Client: A lone tryptophan sits at the site on this target, an addiction module antidote protein of the HigA family.

The target sequence is: MRITIDNTPEPMPMKSSPHPGEIVRKDCIEPLDLTITEAAEGLGVSRKHLSALMNGRAGTSPEMGICSSRALGGSPEGWLTGQMQYDLRQAEEKSDPEVKRFAAA

The starting minibinder is: QSLKKLSRKERIENWQKKVKLFDRLYEEVKYPPFIDYFQLRRAFFETLDKTPEKDFPKVFEKFKKYLEEYIKQQ

Structure prediction before any mutation:
Amino acid sequence: MRITIDNTPEPMPMKSSPHPGEIVRKDCIEPLDLTITEAAEGLGVSRKHLSALMNGRAGTSPEMGICSSRALGGSPEGWLTGQMQYDLRQAEEKSDPEVKRFAAA
Amino acid sequence: QSLKKLSRKERIENWQKKVKLFDRLYEEVKYPPFIDYFQLRRAFFETLDKTPEKDFPKVFEKFKKYLEEYIKQQ
């Protein structure tokens, strides 16, 4: 999704849903110049878990969605919706299952 | 093109302004699940990052109007 306004440069179009870890990295850690340790403490997770999230190896659980919304803004529903959207897109890119709608004989 | 390094206090204050605007956008629009949440958040923050603070209300209104029209077309 891309929105332009008259007095700003146009950003490059986003072509895919970002992983929630990219949001944490780009929207919080980098702008605030946080260490990984500081960010993990603020989110209530281990440094190892935060690293896994930022590298795309872990997703946002409901509990993480609550913590992320409190620490980083948004809502738990927003964070969980974003996670669901990312997961669905990844699954669609990896497979096209041969499954038919149940039908009456 | 200046690479001015902001103090931690300044970074937090700037960041809080952007987060508050995004949260307000969510509350005012109540956008449905077919709007990609993380893509919207990234687009909004990236746009604000390239926008002078005096124009943040203009960015907010353009995003709000865009979302409202997009939702009506679904």
């Amino acid at each position: 999704m891309r929105i332009t306004i008259d007095n700003t440069p146009e950003p490059m179009p986003m072509k895919s849903s970002p992983h929630p870890g990219e949001i944490v990295r780009k929207d919080c850690i980098e702008p605030l110049d946080l260490t990984i340790t500081e960010a993990a403490e603020g989110l209530g997770v281990s440094r190892k878990h935060l690293s896994a999230l930022m590298n795309g190896r872990a997703g946002t659980s409901p509990e993480m969605g609550i913590c992320s919304s409190r620490a980083l803004g948004g809502s738990p529903e927003g964070w969980l919706t974003g996670q669901m959207q990312y997961d669905l897109r990844q699954a669609e890119e990896k497979s096209d299952p041969e499954v038919k709608r149940f039908a009456a004989a | 093109q200046s690479l001015k390094k902001l103090s931690r206090k300044e970074r937090i204050e700037n960041w809080q302004k952007k987060v508050k605007l995004f949260d307000r956008l969510y509350e005012e629009v109540k956008y449905p699940p077919f709007i990609d949440y993380f893509q919207l958040r990234r687009a909004f923050f990236e746009t604000l990052d390239k926008t002078p603070e005096k124009d943040f209300p203009k960015v907010f209104e353009k995003f709000k109007k865009y979302l409202e029209e997009y939702i009506k077309q679904q």

How do the two meet?

Consultant: The binder's first helix lies against target Leu32 and Leu72. Its second sets Phe38 against that tryptophan, target Trp79, and its third meets the target's N-terminal tail. All structures and binding effects here are computed rather than measured. Each variant is compared with the reference, the best design so far.

Client: Take lysine in place of binder Arg11, which grazes target Pro31, Leu32 and Asp33. Which way does predicted affinity shift?

Consultant: Neither way; it is likely about unchanged. Lysine forms a salt bridge with target Asp33, but trading one positive side chain for another apparently adds little. The starting design remains the reference.

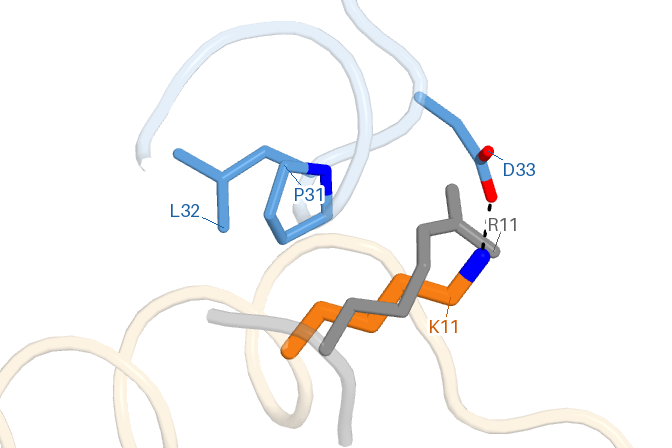
Lysine in place of Arg11 near target Pro31, Leu32 and Asp33, with the old side chain gray, the new one orange and target residues blue. These views use one predicted model apiece and draw its polar contacts as dashes; the text follows the consensus of the predictions, so the two can differ.

Client: Binder Trp15 touches target Leu32 and Leu72 and hydrogen-bonds to the backbone of Asp27. True or false: phenylalanine in its place would cost some binding.

Consultant: False; it is predicted to gain binding. The hydrogen bond goes, but the ring keeps both leucines and adds target Cys28. A smaller, wholly nonpolar ring probably fits this hydrophobic patch better. This becomes the reference.

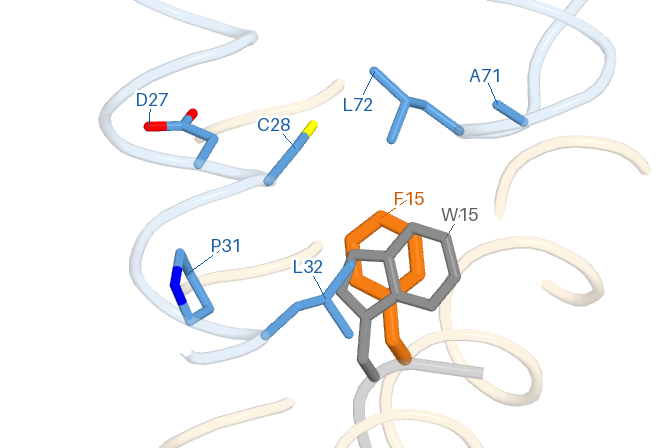
Phenylalanine in place of Trp15, with target Asp27, Cys28, Leu32 and Leu72.

Client: Now put arginine in place of that Phe15, valine in place of Ile35 and glutamate in place of Gln39. Ile35's backbone bonds to target Gln85, while Gln39 contacts target Ser16 and Pro18. Does the association weaken or strengthen?

Consultant: It weakens in the prediction, so the reference stands. Arg15 pairs with target Asp27 but leaves the leucines, Val35 keeps the backbone bond, and Glu39 loses its hold on target Ser16. Putting a charge at the hydrophobic patch is a plausible cause, though the mutations are not separated.

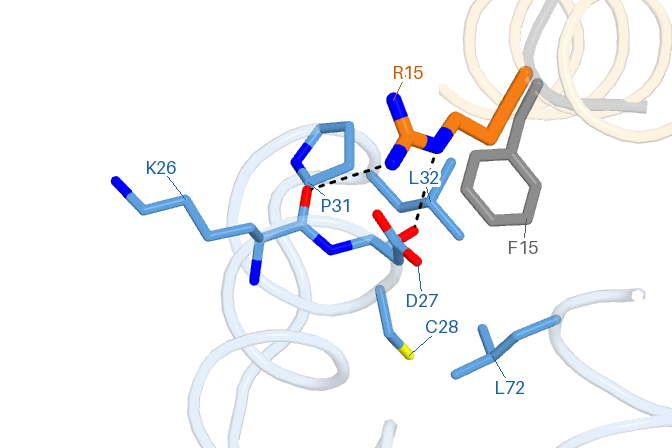
Arginine in place of Phe15, with target Asp27, Pro31, Leu32 and Leu72.

Client: Binder Glu46 has no lasting contact with the target. How does aspartate in its place fare against the reference?

Consultant: It is predicted to fare worse and is dropped. Aspartate has no lasting contact either. Interactions shift elsewhere, including loss of the bond from binder Gln39 to target Ser16, but they do not clearly explain the result.

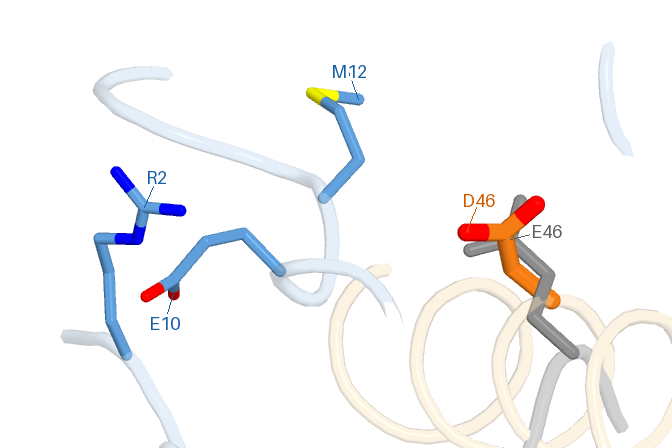
Aspartate in place of Glu46, with target Arg2, Glu10 and Met12.

Client: Combine that same mutation with alanine in place of Gln39 and phenylalanine in place of Lys62. Gln39 contacts target Ser16 and Pro18; Lys62 touches target Ile5 and bonds to its backbone. Where does affinity go?

Consultant: Downward; predicted affinity drops. Ala39 now meets target Met14, and Phe62 meets target Thr8 and Pro11, with both hydrogen bonds gone. Since Asp46 is unfavorable alone, the other two cannot be assigned blame. None is kept.

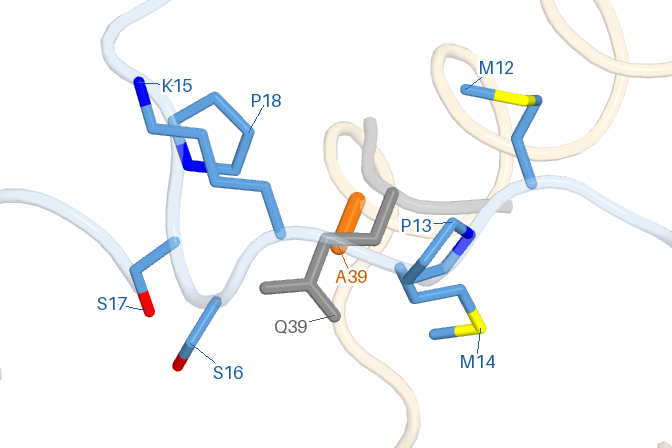
Alanine in place of Gln39, with target Met14, Ser16 and Pro18.

Client: Binder Arg42 forms salt bridges with target Glu22 and Asp27. True or false: glutamate in its place would cost binding.

Consultant: True, some binding is expected to be lost. Glutamate touches target Ile23 but brings a negative charge close to Asp27. Attraction to this acidic patch probably turns into repulsion, and Arg42 stays.

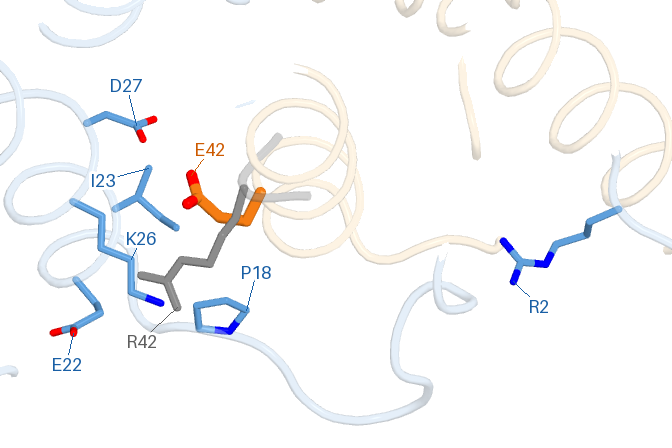
Glutamate in place of Arg42, with target Glu22, Ile23 and Asp27.

Client: Does valine in place of Lys62, the binder's contact with target Ile5, weaken or strengthen the association?

Consultant: It does neither in the model. Valine makes no persistent target contact, which suggests that lysine's hold on Ile5 is dispensable in this design. The reference is unchanged.

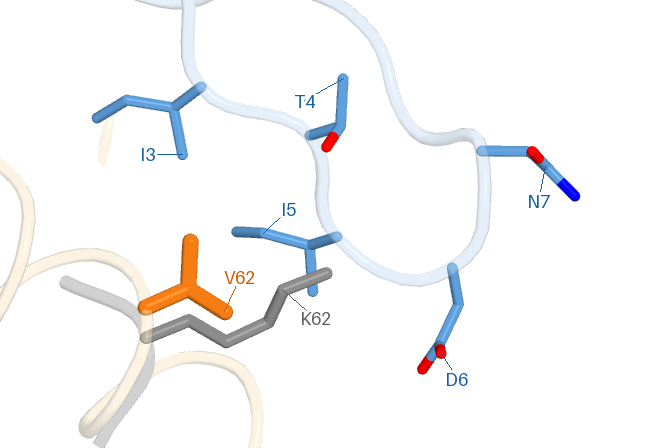
Valine in place of Lys62, with target Thr4, Ile5 and Asp6.

Client: Consider glutamate in place of Lys20, serine in place of Phe34 and glutamate in place of Tyr66. Lys20 has no regular target partner, Phe34 brushes target Gln85, and Tyr66 rests on target Pro9 and Pro11. How does this fare?

Consultant: It is predicted to fare better, and all three enter the reference. Glu66 hydrogen-bonds to the backbone of target Thr4, while Glu20 and Ser34 make no firm contact. Binder Thr47 and Tyr70 also reach target Ile5 and Met1, respectively. The tail may settle more favorably, but no single mutation can take the credit.

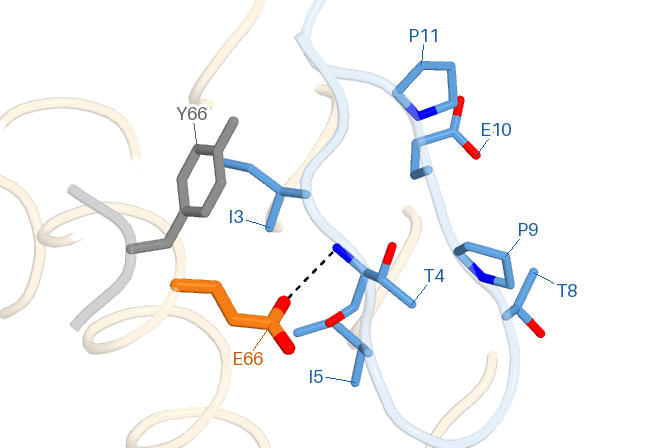
Glutamate in place of Tyr66, with target Thr4, Pro9 and Pro11.

Client: Binder Lys62 now touches target Ile5 and pairs with Asp6. In which direction does glutamate in its place move affinity?

Consultant: Downward, by the prediction, so lysine stays. Glutamate loses both contacts. Because valine is tolerated in the earlier reference, the trouble may be a negative charge near target Asp6 more than the missing lysine.

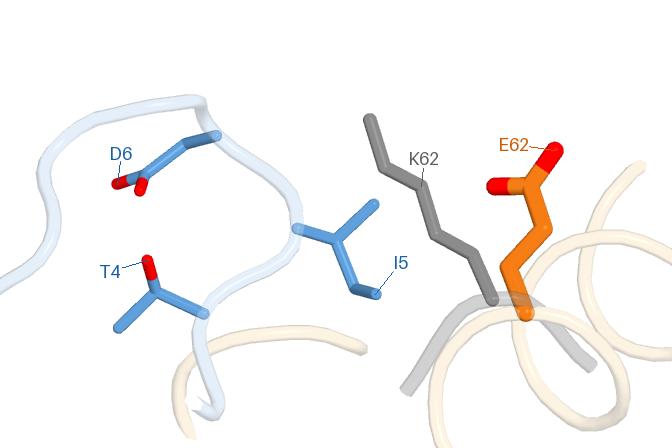
Glutamate in place of Lys62, with target Thr4, Ile5 and Asp6.

Client: Binder Tyr26 only skims target Gly78 and Thr81. True or false: aspartate in its place would sacrifice binding.

Consultant: False; modelled binding improves. Aspartate hydrogen-bonds to both the backbone and the side chain of target Ser75, and binder Phe22 gains contact with target Gly74. A short hydrogen-bond acceptor seems to suit this loop better than a loosely placed ring. Asp26 joins the reference.

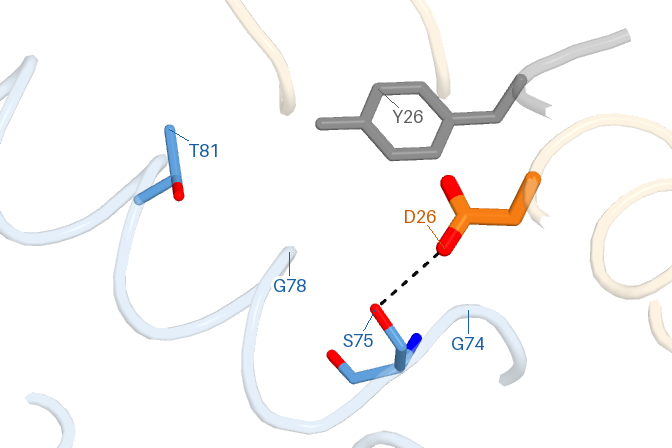
Aspartate in place of Tyr26, with target Ser75, Gly78 and Thr81.

Client: Binder Tyr37 lies against target Gly78 and Trp79, bonds to the backbone of Ser75, and holds Gln85 through its own backbone. Does histidine in its place weaken or strengthen the association?

Consultant: It weakens the predicted association. Histidine keeps target Gly78 and Gln85 but loses Trp79 and Ser75, and binder Asp26 also loses its bond to that serine's backbone. The smaller ring probably lacks the reach, so Tyr37 stays.

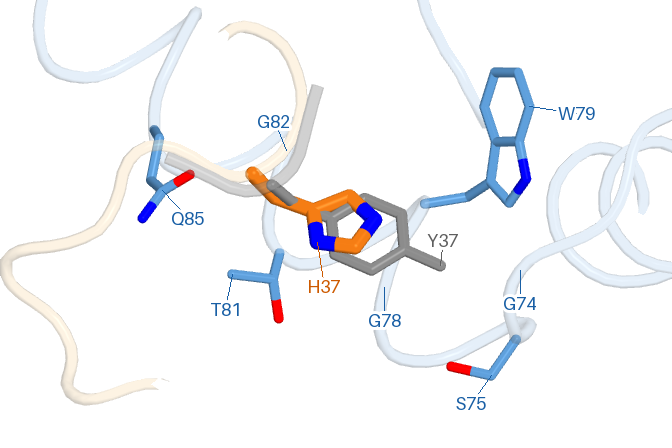
Histidine in place of Tyr37, with target Ser75, Gly78, Trp79 and Gln85.

Client: How does threonine in place of binder Phe63, which leans on target Ile3, compare with the reference?

Consultant: It is expected to fare about equally. Threonine still touches Ile3, so this contact apparently needs no aromatic ring. The reference keeps Phe63.

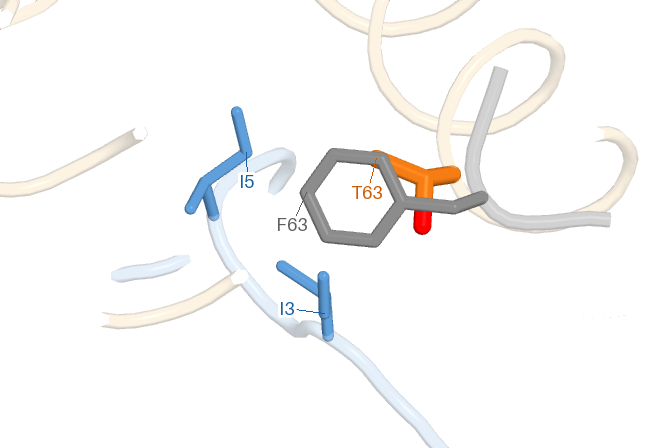
Threonine in place of Phe63, with target Ile3 and Ile5.

Client: Take glutamate in place of Asp23, valine in place of Phe38 and phenylalanine in place of Leu67. Asp23 bonds to the backbone of target Gly74, and Leu67 touches target Ile5. Phe38 nestles among target Pro18, Pro20, Ile23, Trp79 and Gly82. Which way does affinity move?

Consultant: Sharply downward in the prediction, and the binder shifts on the target. Glu23 keeps the backbone bond and Phe67 moves to target Met12, while Val38 retains only target Pro18 and Ile23. An underfilled hydrophobic pocket is a likely cause, though the other mutations may contribute. None is carried forward.

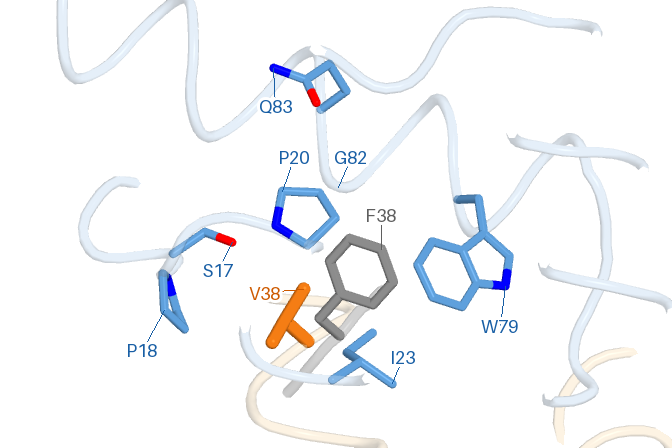
Valine in place of Phe38, with target Pro18, Pro20, Ile23 and Trp79.

Client: Binder Gln39 rests against target Pro18. True or false: valine in its place would cost binding.

Consultant: False; predicted binding is retained. Valine touches target Ser16 instead, perhaps exchanging one modest contact for another. The reference keeps Gln39.

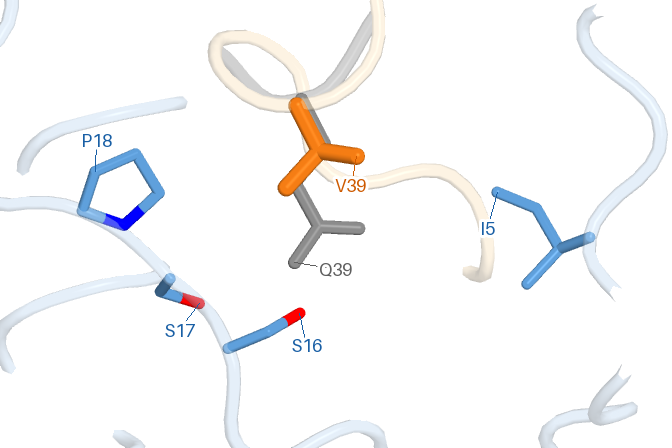
Valine in place of Gln39, with target Ser16, Ser17 and Pro18.

Client: Now put methionine in place of Phe38, asparagine in place of Arg42 and isoleucine in place of Leu67. On the target, the originals meet the Trp79 pocket, the Glu22 and Asp27 pair, and Ile5, respectively. Is the association weaker or stronger?

Consultant: Weaker, as computed, so the reference holds. Met38 preserves the pocket contacts, but Asn42 trades its salt bridges for contact with target Ile23, and Ile67 scarcely reaches target Ile5. Losing the positive charge would fit the result for Glu42, although this variant does not isolate it.

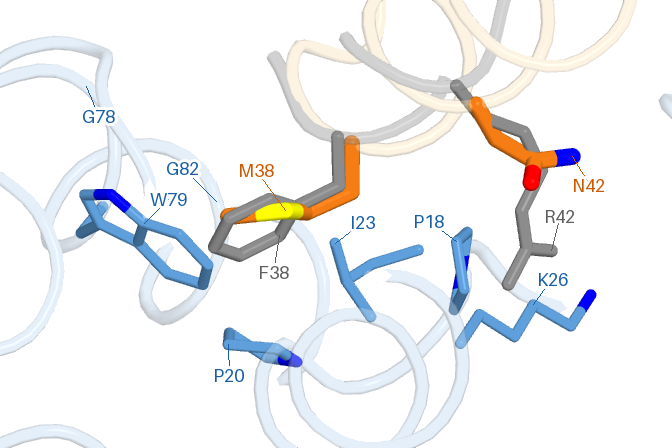
Methionine in place of Phe38 and asparagine in place of Arg42, with target Pro18, Ile23 and Trp79.

Client: How does leucine in place of binder Pro33, which lightly contacts target Gln85, fare?

Consultant: About equally in the prediction, and it is not kept. Leucine's backbone hydrogen-bonds to Gln85, but proline makes that bond in several other variants, so the side chain probably matters little.

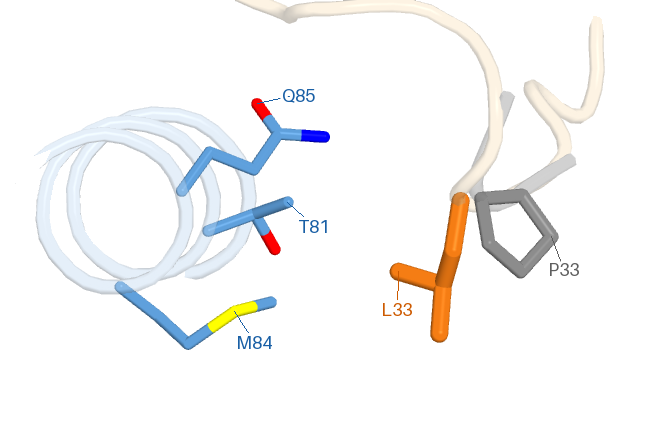
Leucine in place of Pro33, with target Thr81, Met84 and Gln85.

Client: Binder Gln73 has no consistent target contact. Which way does aspartate in its place shift affinity?

Consultant: Neither way; expected affinity is about the same. Aspartate also finds no partner, probably because this end of the helix lies outside the interface. Gln73 stays.

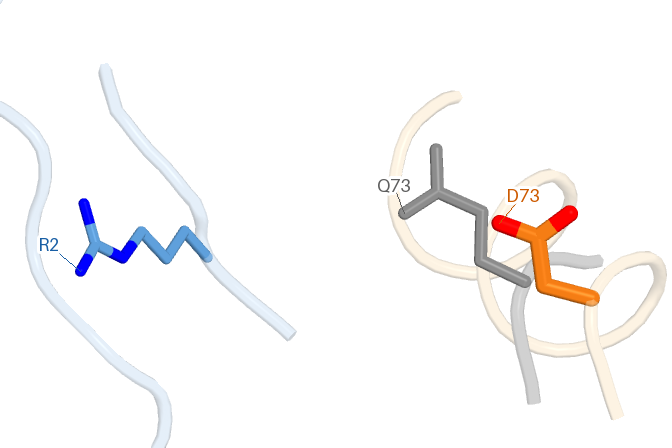
Aspartate in place of Gln73, with target Arg2.

Client: Which design ranks highest overall?

Consultant: The one carrying Phe15, Glu20, Asp26, Ser34 and Glu66. It is predicted to bind far better than the start, and its interface is modelled with confidence.

Its sequence is: QSLKKLSRKERIENFQKKVELFDRLDEEVKYPPSIDYFQLRRAFFETLDKTPEKDFPKVFEKFKKELEEYIKQQ

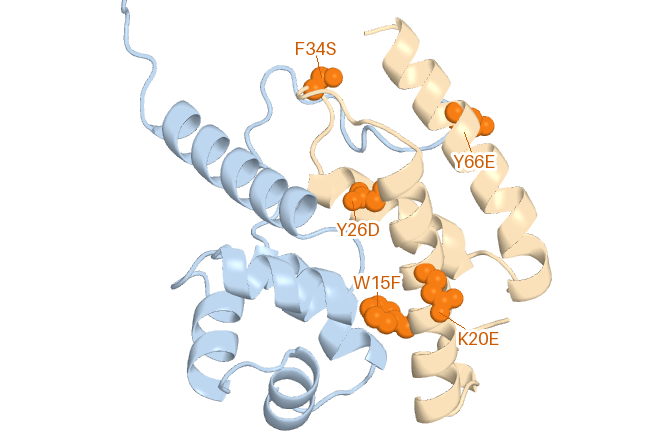
The whole final complex, with the target pale blue, the binder pale orange and side chains that differ from the start as orange spheres.

Client: What does this target want from a binder?

Consultant: The predictions favor two hydrophobic anchors: binder Phe15 against target Cys28, Leu32 and Leu72, and binder Phe38 filling the pocket at target Trp79, though the evidence for Phe38 comes from combined mutations. They also favor a short acceptor, binder Asp26, at target Ser75, and a long aromatic side chain with a hydroxyl, binder Tyr37, spanning target Ser75 and Trp79. Binder Arg42 supplies the positive charge for target Glu22 and Asp27.

Binder positions 11, 33, 39, 63 and 73 tolerate the single mutations considered. The predictions argue against glutamate at 42 or 62, aspartate at 46 and histidine at 37, and, less certainly, against arginine at 15 or a small side chain at 38.